A histidine on a β-strand lay at the heart of this site on the histidine utilization repressor from Pseudomonadota, among hydrophobic side chains and several glutamates. The design set against it was a 77-residue minibinder.

Target sequence: MNQEIVPHYQRVKRMIADRIKAGTWNPGDRISSEAELVKALGVSRMTINRALRELTIEGSLTRVQGVGTFVAMAKPQAALFEVRNIAEEISERGHQHRAEILTLKAEPAPDEIAATFGLKPGARVFHSVLLHRENELPVQLEDRYVDPRHAADYLDQDFTRQTPYVYLTAIAPISEAEHIIEAVLPGASERKLLKIDAHEPCLQLTRRTWSAGKPVSHVRLIYPGSRYRLSGRIAPK

Starting binder: MPPPRLRIIFHQAFKRINGKLYLFNKLTIILTLPDGIYEATIRQRERLNEDDIDRFRFRFRFRFRGRLRFRRIRRFR

A model of the two together, with the target as the first chain:
Amino acid sequence: MNQEIVPHYQRVKRMIADRIKAGTWNPGDRISSEAELVKALGVSRMTINRALRELTIEGSLTRVQGVGTFVAMAKPQAALFEVRNIAEEISERGHQHRAEILTLKAEPAPDEIAATFGLKPGARVFHSVLLHRENELPVQLEDRYVDPRHAADYLDQDFTRQTPYVYLTAIAPISEAEHIIEAVLPGASERKLLKIDAHEPCLQLTRRTWSAGKPVSHVRLIYPGSRYRLSGRIAPK
Amino acid sequence: MPPPRLRIIFHQAFKRINGKLYLFNKLTIILTLPDGIYEATIRQRERLNEDDIDRFRFRFRFRFRGRLRFRRIRRFR
């Protein structure tokens, strides 16, 4: 019986893959650092680095510079015909959600936003930018404009404790919504915040919401394509 | 900037007609191809009971039946 000659880095790849299959490491988990793997497995750092790089290329791992190496998410599945609050999606997967508030202020509206809300150019609107993390991994950037006339207390809310969507739907029940889904390449700010490179495609979901026939919110949701998918099923009936 | 090659648009509105609650859904798919821009649209209406309204307000559910029939809405040369 012939045994295939297996380079050291391939043995390391197999050992890591086996731990993932055994459930020692689950999707979204941070794995051991390179240094820890060198110590635990008794192989060179170059061998570990090659194994991790190849597993990343193959889609089994995700490396996030400055954060760590993670078992690739089974891309979290939001039903294409169901768009949910990101905090709920993350919590239902048994993972920790954390929101970081990057912006929360009143400012002059960009022309497109003013037009969308039926306001004069430069009218003041509320602007929030949140970064949503799943087990500390950035998974969604939320860039939202809100009409102050319909959510006067928006700036007083603690959006680390509930998302803007939950707050807004409670005070201004939705009568109409529009979702636009596009593939985009990330801009420089988005790349830094989401810890992705310029070549990673993102899903962009733009949502406009109305309450009692009046526009209330315009949000842009940006998801790294390697960390999220929208899916659904259309069944004949 | 190049135009998107694919855009998917979901539109949803809750309306009360003669005391009955309805959910109006519209799916539009827009494709940009070398010879033009193509569009397919599906519209449907769903009767809701009052218990459904909170469920739909916290989740956007879009249920569609039918076939996508694309037509060219703009010609390129």

The binder met that histidine, His179, with two segments. Its first strand, from Arg7 to Phe14, paired with the target strand running from Ser175 to Glu182. Its loop from Arg59 to Phe64 followed target Phe81 to Arg84.

Every structure here, and every gain, loss or tie in binding, was computed rather than measured. Each variant was made from, and compared with, the current lead, meaning the best design up to that point.

## Variant 1: His11→Tyr/Arg57→Met

On the binder's first strand, His11 hydrogen-bonded to target Glu176 and lay against Glu178, while the backbone of helical Arg57 bonded to target Tyr165. Replacing them with tyrosine and methionine left predicted binding about the same, and neither was kept. Tyr11 preserved the Glu176 bond but left Glu178, and Met57 touched target Thr169 instead of Tyr165. Small gains and losses may have balanced.

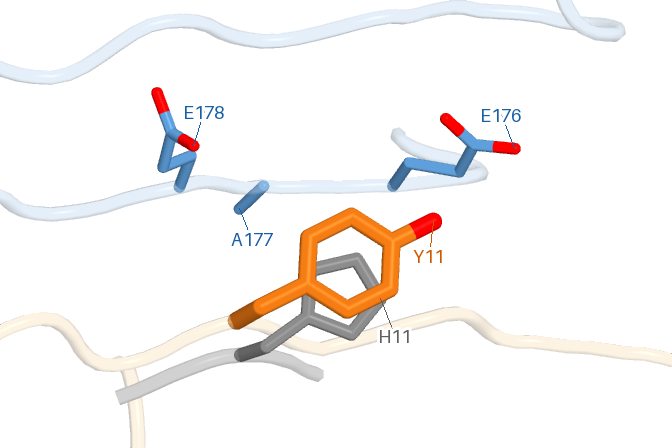
His11→Tyr beside target Glu176, Ala177 and Glu178, with the old side chain gray, the new one orange and target residues blue. The close-ups each come from a single predicted structure, whose polar contacts are dashed; some don't hold up in repeat predictions, and the text doesn't count them.

## Variant 2: Phe14→Trp

Binder Phe14 rested against target Ser175 and shared a backbone hydrogen bond with it. Tryptophan made no appreciable difference to predicted binding, so phenylalanine stayed. The larger ring also reached target Ile174 and Glu176, but the binder's links to Tyr165 and Glu92 disappeared elsewhere, possibly cancelling any benefit.

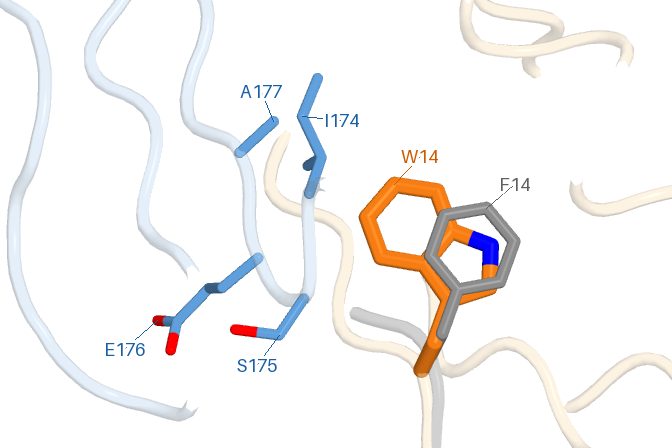
Phe14→Trp alongside target Ile174, Ser175, Glu176 and Ala177.

## Variant 3: Arg57→Pro

Proline replaced Arg57, the binder helix residue whose backbone bonded to target Tyr165. Predicted binding was weaker, and the substitution was dropped. The hydrogen bond survived, so the contacts did not explain the decline. Proline restricts backbone geometry and lacks an amide hydrogen, which may have strained the helix leading into the binding loop.

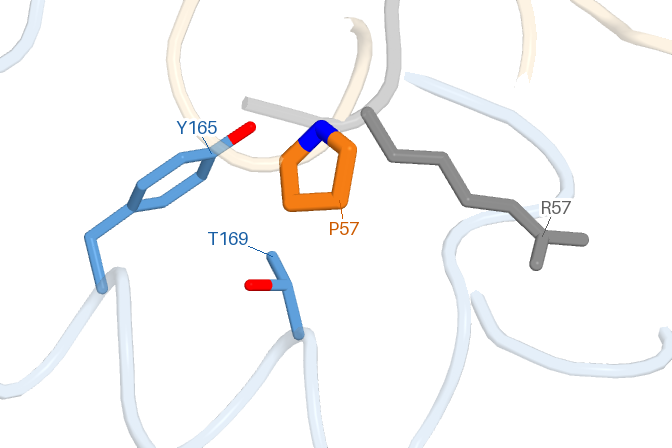
Arg57→Pro near target Tyr165 and Thr169, with the old binder overlaid on the new pose.

## Variant 4: Phe60→Ile

Phe60, in the binder loop, sat in a pocket formed by target Val83, Tyr165, Ile174, Ala177, His179 and Arg207, and its backbone bonded to that of Val83. The isoleucine variant was a poorer predicted binder and was discarded. Ile60 touched only target Phe81, and neighboring binder residues lost contacts too. A shorter, β-branched side chain probably could not fill the space that the flat ring had occupied.

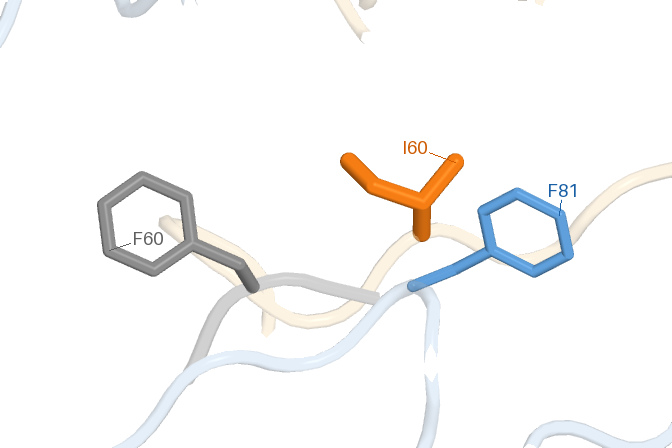
Phe60→Ile beside target Phe81, with the old binder superimposed on the new pose.

## Variant 5: Phe58→Val

Two residues earlier in the binder loop, Phe58 only grazed target Tyr165. Predicted binding held steady with valine, and the current lead was unchanged. Val58 made the same glancing contact, suggesting that this ring had contributed little to the starting interface.

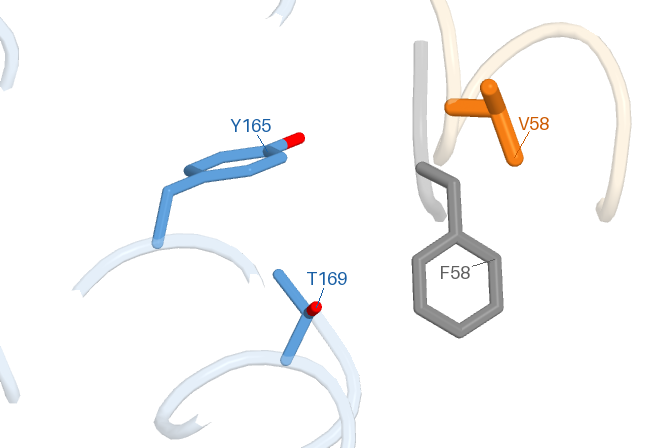
Phe58→Val near target Tyr165 and Thr169.

## Variant 6: Arg63→Gln

Binder loop residue Arg63 had no lasting contact with the target. Glutamine gave a comparable predicted binder and was not adopted. Gln63 touched target Ala78 and binder Phe64 gained a backbone bond to Ala79, while the bond to target Tyr165 was lost. These peripheral exchanges apparently amounted to little.

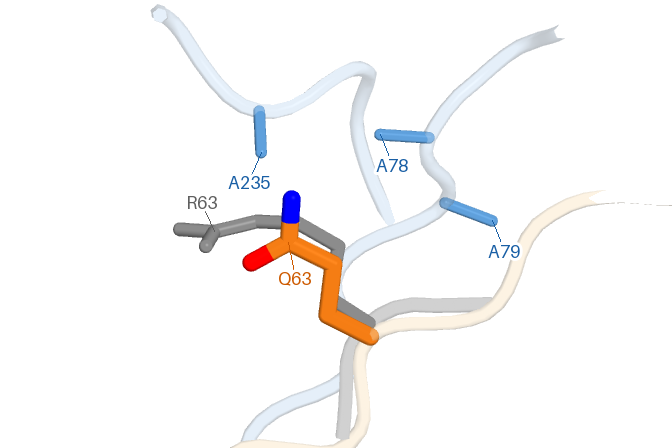
Arg63→Gln near target Ala78, Ala79 and Ala235, with the old binder overlaid on the new pose.

## Variant 7: Ile8→Phe/Arg61→Lys

Ile8 of the binder strand paired with the backbone of target Ile181, and Arg61 of the loop formed a salt bridge with target Glu82. Together, the substitutions weakened predicted binding, and both were dropped. Phe8 retained the pairing, while Lys61 still touched Glu82 but no longer bridged to it. The lost bridge or the added bulk at position 8 could have contributed, but neither was tested alone.

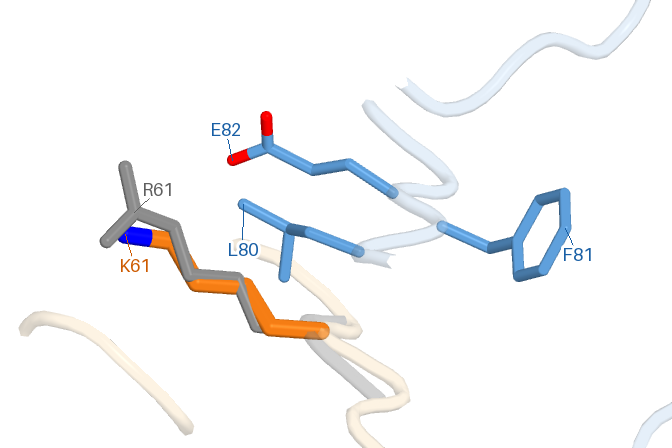
Arg61→Lys beside target Leu80, Phe81 and Glu82.

## Variant 8: Arg59→Gln/Arg61→Glu

Both binder arginines formed salt bridges with target Glu82. Arg59 also bridged to Glu92, while lying close to the target's positively charged Arg84. Predicted binding was essentially unchanged, and the current lead stood.

Gln59 rested against Arg84, and Glu61 touched target Leu80 and the like-charged Glu82. Either these salt bridges were worth little, as is common near solvent, or relief of the Arg84 repulsion offset their loss. This made the missing bridge a doubtful explanation for variant 7.

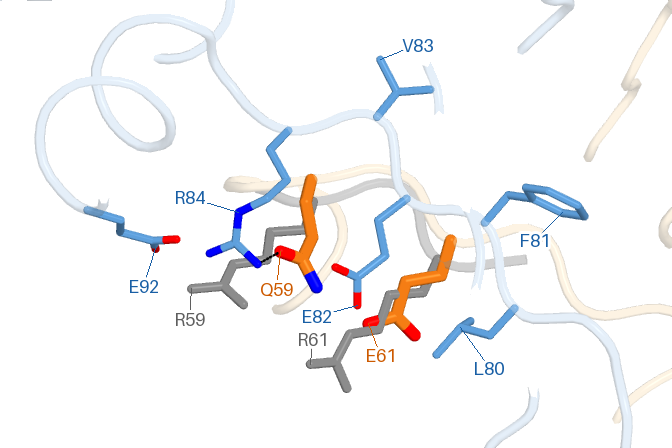
Arg59→Gln/Arg61→Glu with target Leu80 through Arg84 and Glu92.

## Variant 9: Arg7→Lys

Arg7, on the binder strand, lay across target Ile180 and Glu182 and formed a salt bridge with the latter. With lysine, predicted binding was similar, so arginine remained. Lys7 touched both residues without the bridge, and binder Phe64 gained a backbone bond to target Ala79. This charge pair, too, appeared dispensable.

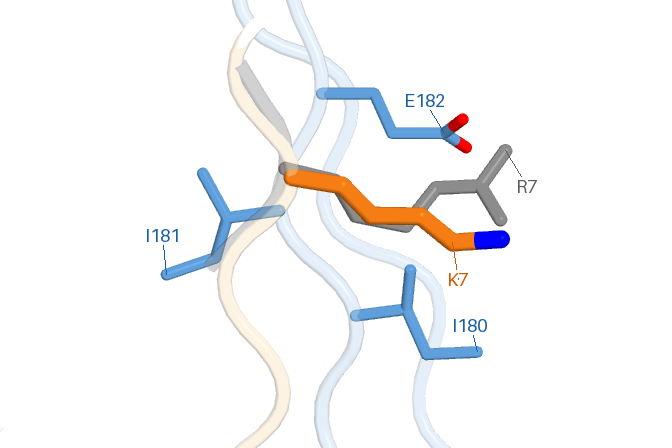
Arg7→Lys beside target Ile180, Ile181 and Glu182, with the old binder superimposed on the new pose.

## Variant 10: Ala13→Leu/Phe60→Leu

Leucine replaced both binder Ala13, which touched target Glu176, and Phe60 in its pocket. This was a far poorer predicted binder, and it was discarded. Leu13 still touched Glu176. Leu60 reached target Tyr165, His179 and Arg207 but lost Val83, Ile174 and Ala177, along with the backbone bond. Incomplete filling of the pocket was the likelier cause, given variant 4, although a cost from Leu13 could not be excluded.

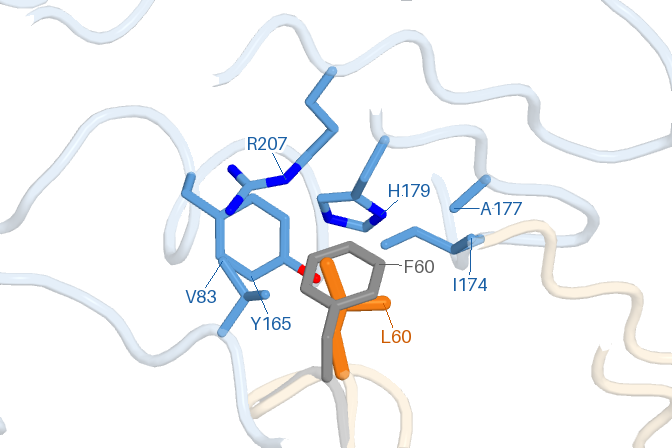
Phe60→Leu among target Val83, Tyr165, Ile174, Ala177, His179 and Arg207, with the old binder overlaid on the new pose.

## Variant 11: Phe10→Glu

Binder Phe10 nestled against target Phe81 and Ile181 while pairing with the backbone of His179. Glutamate made predicted binding weaker and was not kept. Glu10 maintained the pairing and added a hydrogen bond to His179, but gave up both hydrophobic contacts. The new bond probably could not repay the lost packing and the cost of placing a charge in nonpolar surroundings.

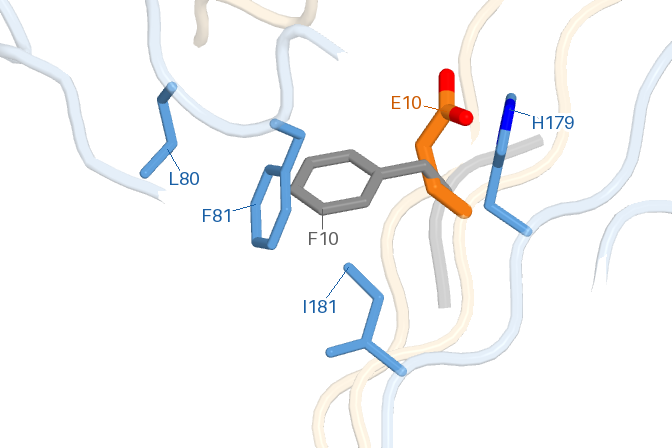
Phe10→Glu among target Leu80, Phe81, His179 and Ile181.

## Variant 12: Arg57→Lys/Phe60→Tyr

These conservative substitutions altered binder Arg57, bonded to target Tyr165, and Phe60, lodged between Val83, His179 and their neighbors. Predicted binding came out weaker, leaving the current lead in place. Tyr60 reproduced the contacts of phenylalanine, whereas Lys57 lost the hydrogen bond and merely brushed the target. Other variants had lost that bond harmlessly, so the contacts gave no clear explanation. Burying the tyrosine hydroxyl may have carried a cost in this setting.

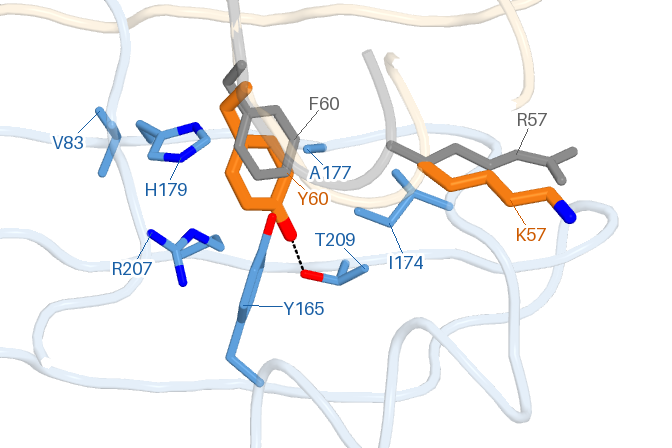
Arg57→Lys/Phe60→Tyr with target residues including Val83, Tyr165, Ile174, His179 and Arg207.

## Variant 13: Arg65→Glu

This substitution reversed the charge of Arg65, a binder loop residue with no consistent target partner. The effect on predicted binding was neutral, and it was not carried forward. Glu65 touched target Ala78, and binder Phe64 bonded to the backbone of Ala79. As in variant 6, contacts at this rim seemed to add little.

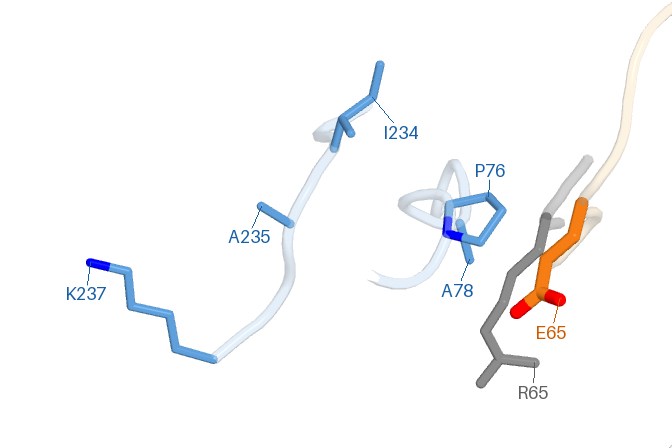
Arg65→Glu near target Pro76, Ala78, Ile234, Ala235 and Lys237.

## Variant 14: Gln12→Phe

Gln12, on the binder strand, engaged the target only through backbone pairing with Ala177. With phenylalanine, predicted binding was stronger, and this variant became the current lead.

Phe12 kept the pairing and pressed its ring against target Val83, Ile174 and Ala177. Side chains alternate faces along a strand, so position 12 pointed the same way as Phe10, toward nonpolar surface that glutamine had left unused. Covering it probably drove the gain. The surroundings also adjusted: binder Phe60 relinquished Tyr165 and Ala177, Ile8 reached target Leu80, and Leu27 and Ile42, on the binder's second and third strands, met target Ile234.

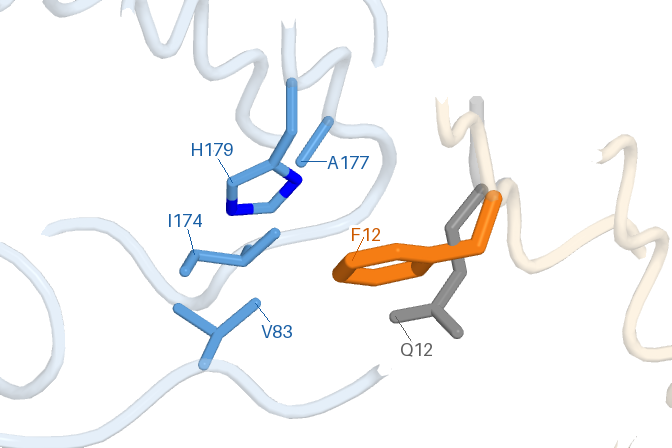
Gln12→Phe among target Val83, Ile174, Ala177 and His179.

## Variant 15: Arg7→Phe/Ile42→His

In the new lead, binder Arg7 still touched target Ile180 and bridged to Glu182, while Ile42 leaned on target Ile234. The double substitution produced a far poorer predicted binder and was rejected. The complex could not be modelled reliably, so no new contacts could be assigned. A polar histidine might have disturbed the packing at Ile234 or the binder's own fold, and phenylalanine might have been ill-suited beside Glu182.

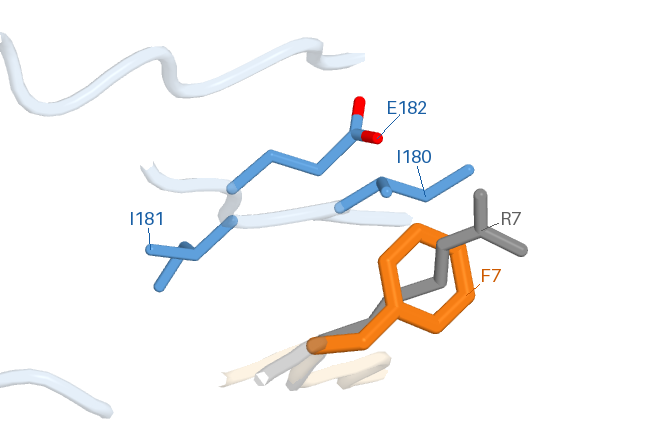
Arg7→Phe with target Ile180, Ile181 and Glu182.

## Variant 16: Phe10→Trp/Phe60→Tyr

With Phe12 present, binder Phe10 contacted target Phe81 and His179, and Phe60 contacted target Val83 and Ile174. Enlarging both side chains gave a better predicted binder, which took over as the current lead.

Trp10 spanned target Phe81, Glu82, Val83 and His179, and its backbone made a further hydrogen bond to the histidine. Tyr60 kept its packing and backbone bond with Val83 but left Ile174. Elsewhere, binder Phe12 reached His179 and Arg5 bridged to target Glu182. The broad indole plausibly helped by covering more of the site, but neither substitution was isolated. Tyr60 had also appeared in the poorer variant 12, so its effect may have depended on its neighbors.

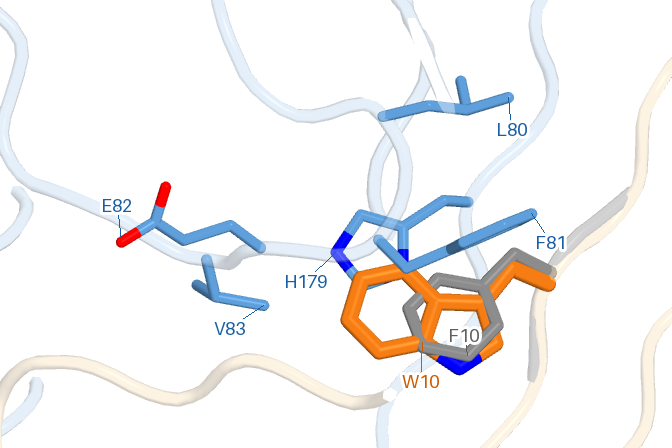
Phe10→Trp beside target Leu80 through Val83 and His179.

## Variant 17: His11→Arg

On the opposite face of the binder strand, His11 still hydrogen-bonded to target Glu176 and touched Glu178. Arginine left predicted binding about level and was not adopted. Arg11 formed salt bridges with both glutamates, but binder Arg5 lost its bridge and Phe58 lost the contacts it had acquired with target Thr169 and Ala170. Those losses, or competition from water, may have offset the better charge match.

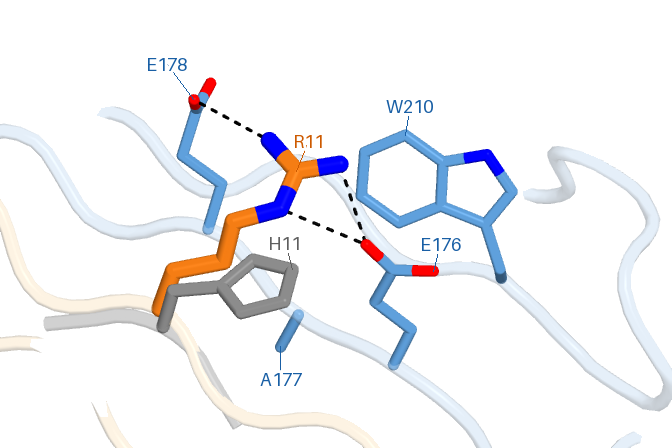
His11→Arg with target Glu176, Ala177, Glu178 and Trp210.

## Variant 18: His11→Arg/Ile42→Leu

Arginine again replaced binder His11 beside target Glu176 and Glu178, and leucine replaced Ile42 against target Ile234. Predicted binding showed no clear change, and neither substitution was retained. Arg11 bridged only to Glu178, and Leu42 preserved the Ile234 contact, suggesting that either aliphatic shape could serve there.

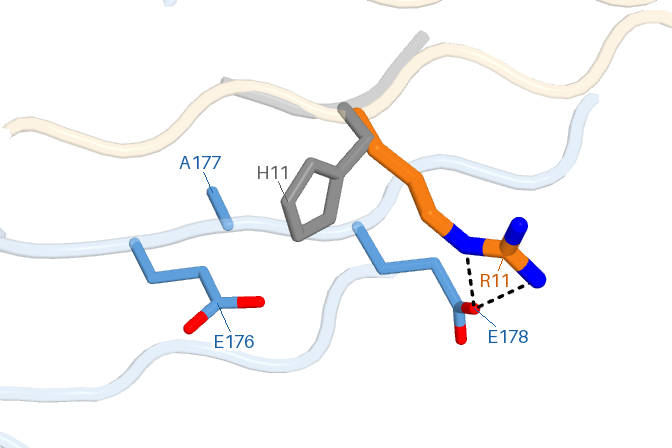
His11→Arg beside target Glu176, Ala177 and Glu178.

## The resulting design

The best design overall was variant 16, carrying Phe10→Trp/Gln12→Phe/Phe60→Tyr. Its predicted binding was far stronger than that of the starting binder, and its interface was modelled with confidence.

Final binder: MPPPRLRIIWHFAFKRINGKLYLFNKLTIILTLPDGIYEATIRQRERLNEDDIDRFRFRYRFRFRGRLRFRRIRRFR

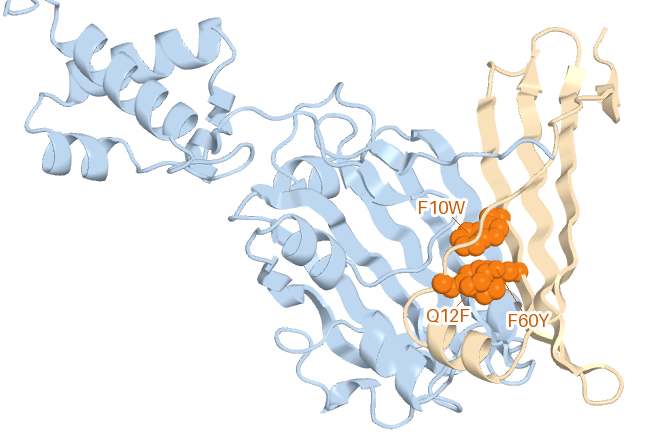
The whole final complex, with the target pale blue, the binder pale orange and side chains that differ from the start as orange spheres.

## What this target wanted

The predictions favored a binder that paired its backbone with both the target's His179 strand and its Phe81 to Val83 loop, then filled the surface between them with aromatic rings. Binder positions 10, 12 and 60 carried this core. Phenylalanine at 12 was the only substitution to help on its own, and tryptophan at 10 with tyrosine at 60 improved on it as a pair. Hydrophobic binder residues at 27, 42, 64 and 68 formed an adjoining patch around target Ile234.

The edges were more permissive. Binder positions 11, 14, 58, 59, 63 and 65 accepted other side chains without a gain, and salt bridges were a poor guide to predicted binding. The predictions argued against a negative charge at 10, a smaller aliphatic residue at 60 and proline at 57, as well as the pairs Ile8→Phe/Arg61→Lys, Arg57→Lys/Phe60→Tyr and especially Arg7→Phe/Ile42→His. Above all, they favored aromatic coverage of target Val83 and His179 with the backbone pairing intact.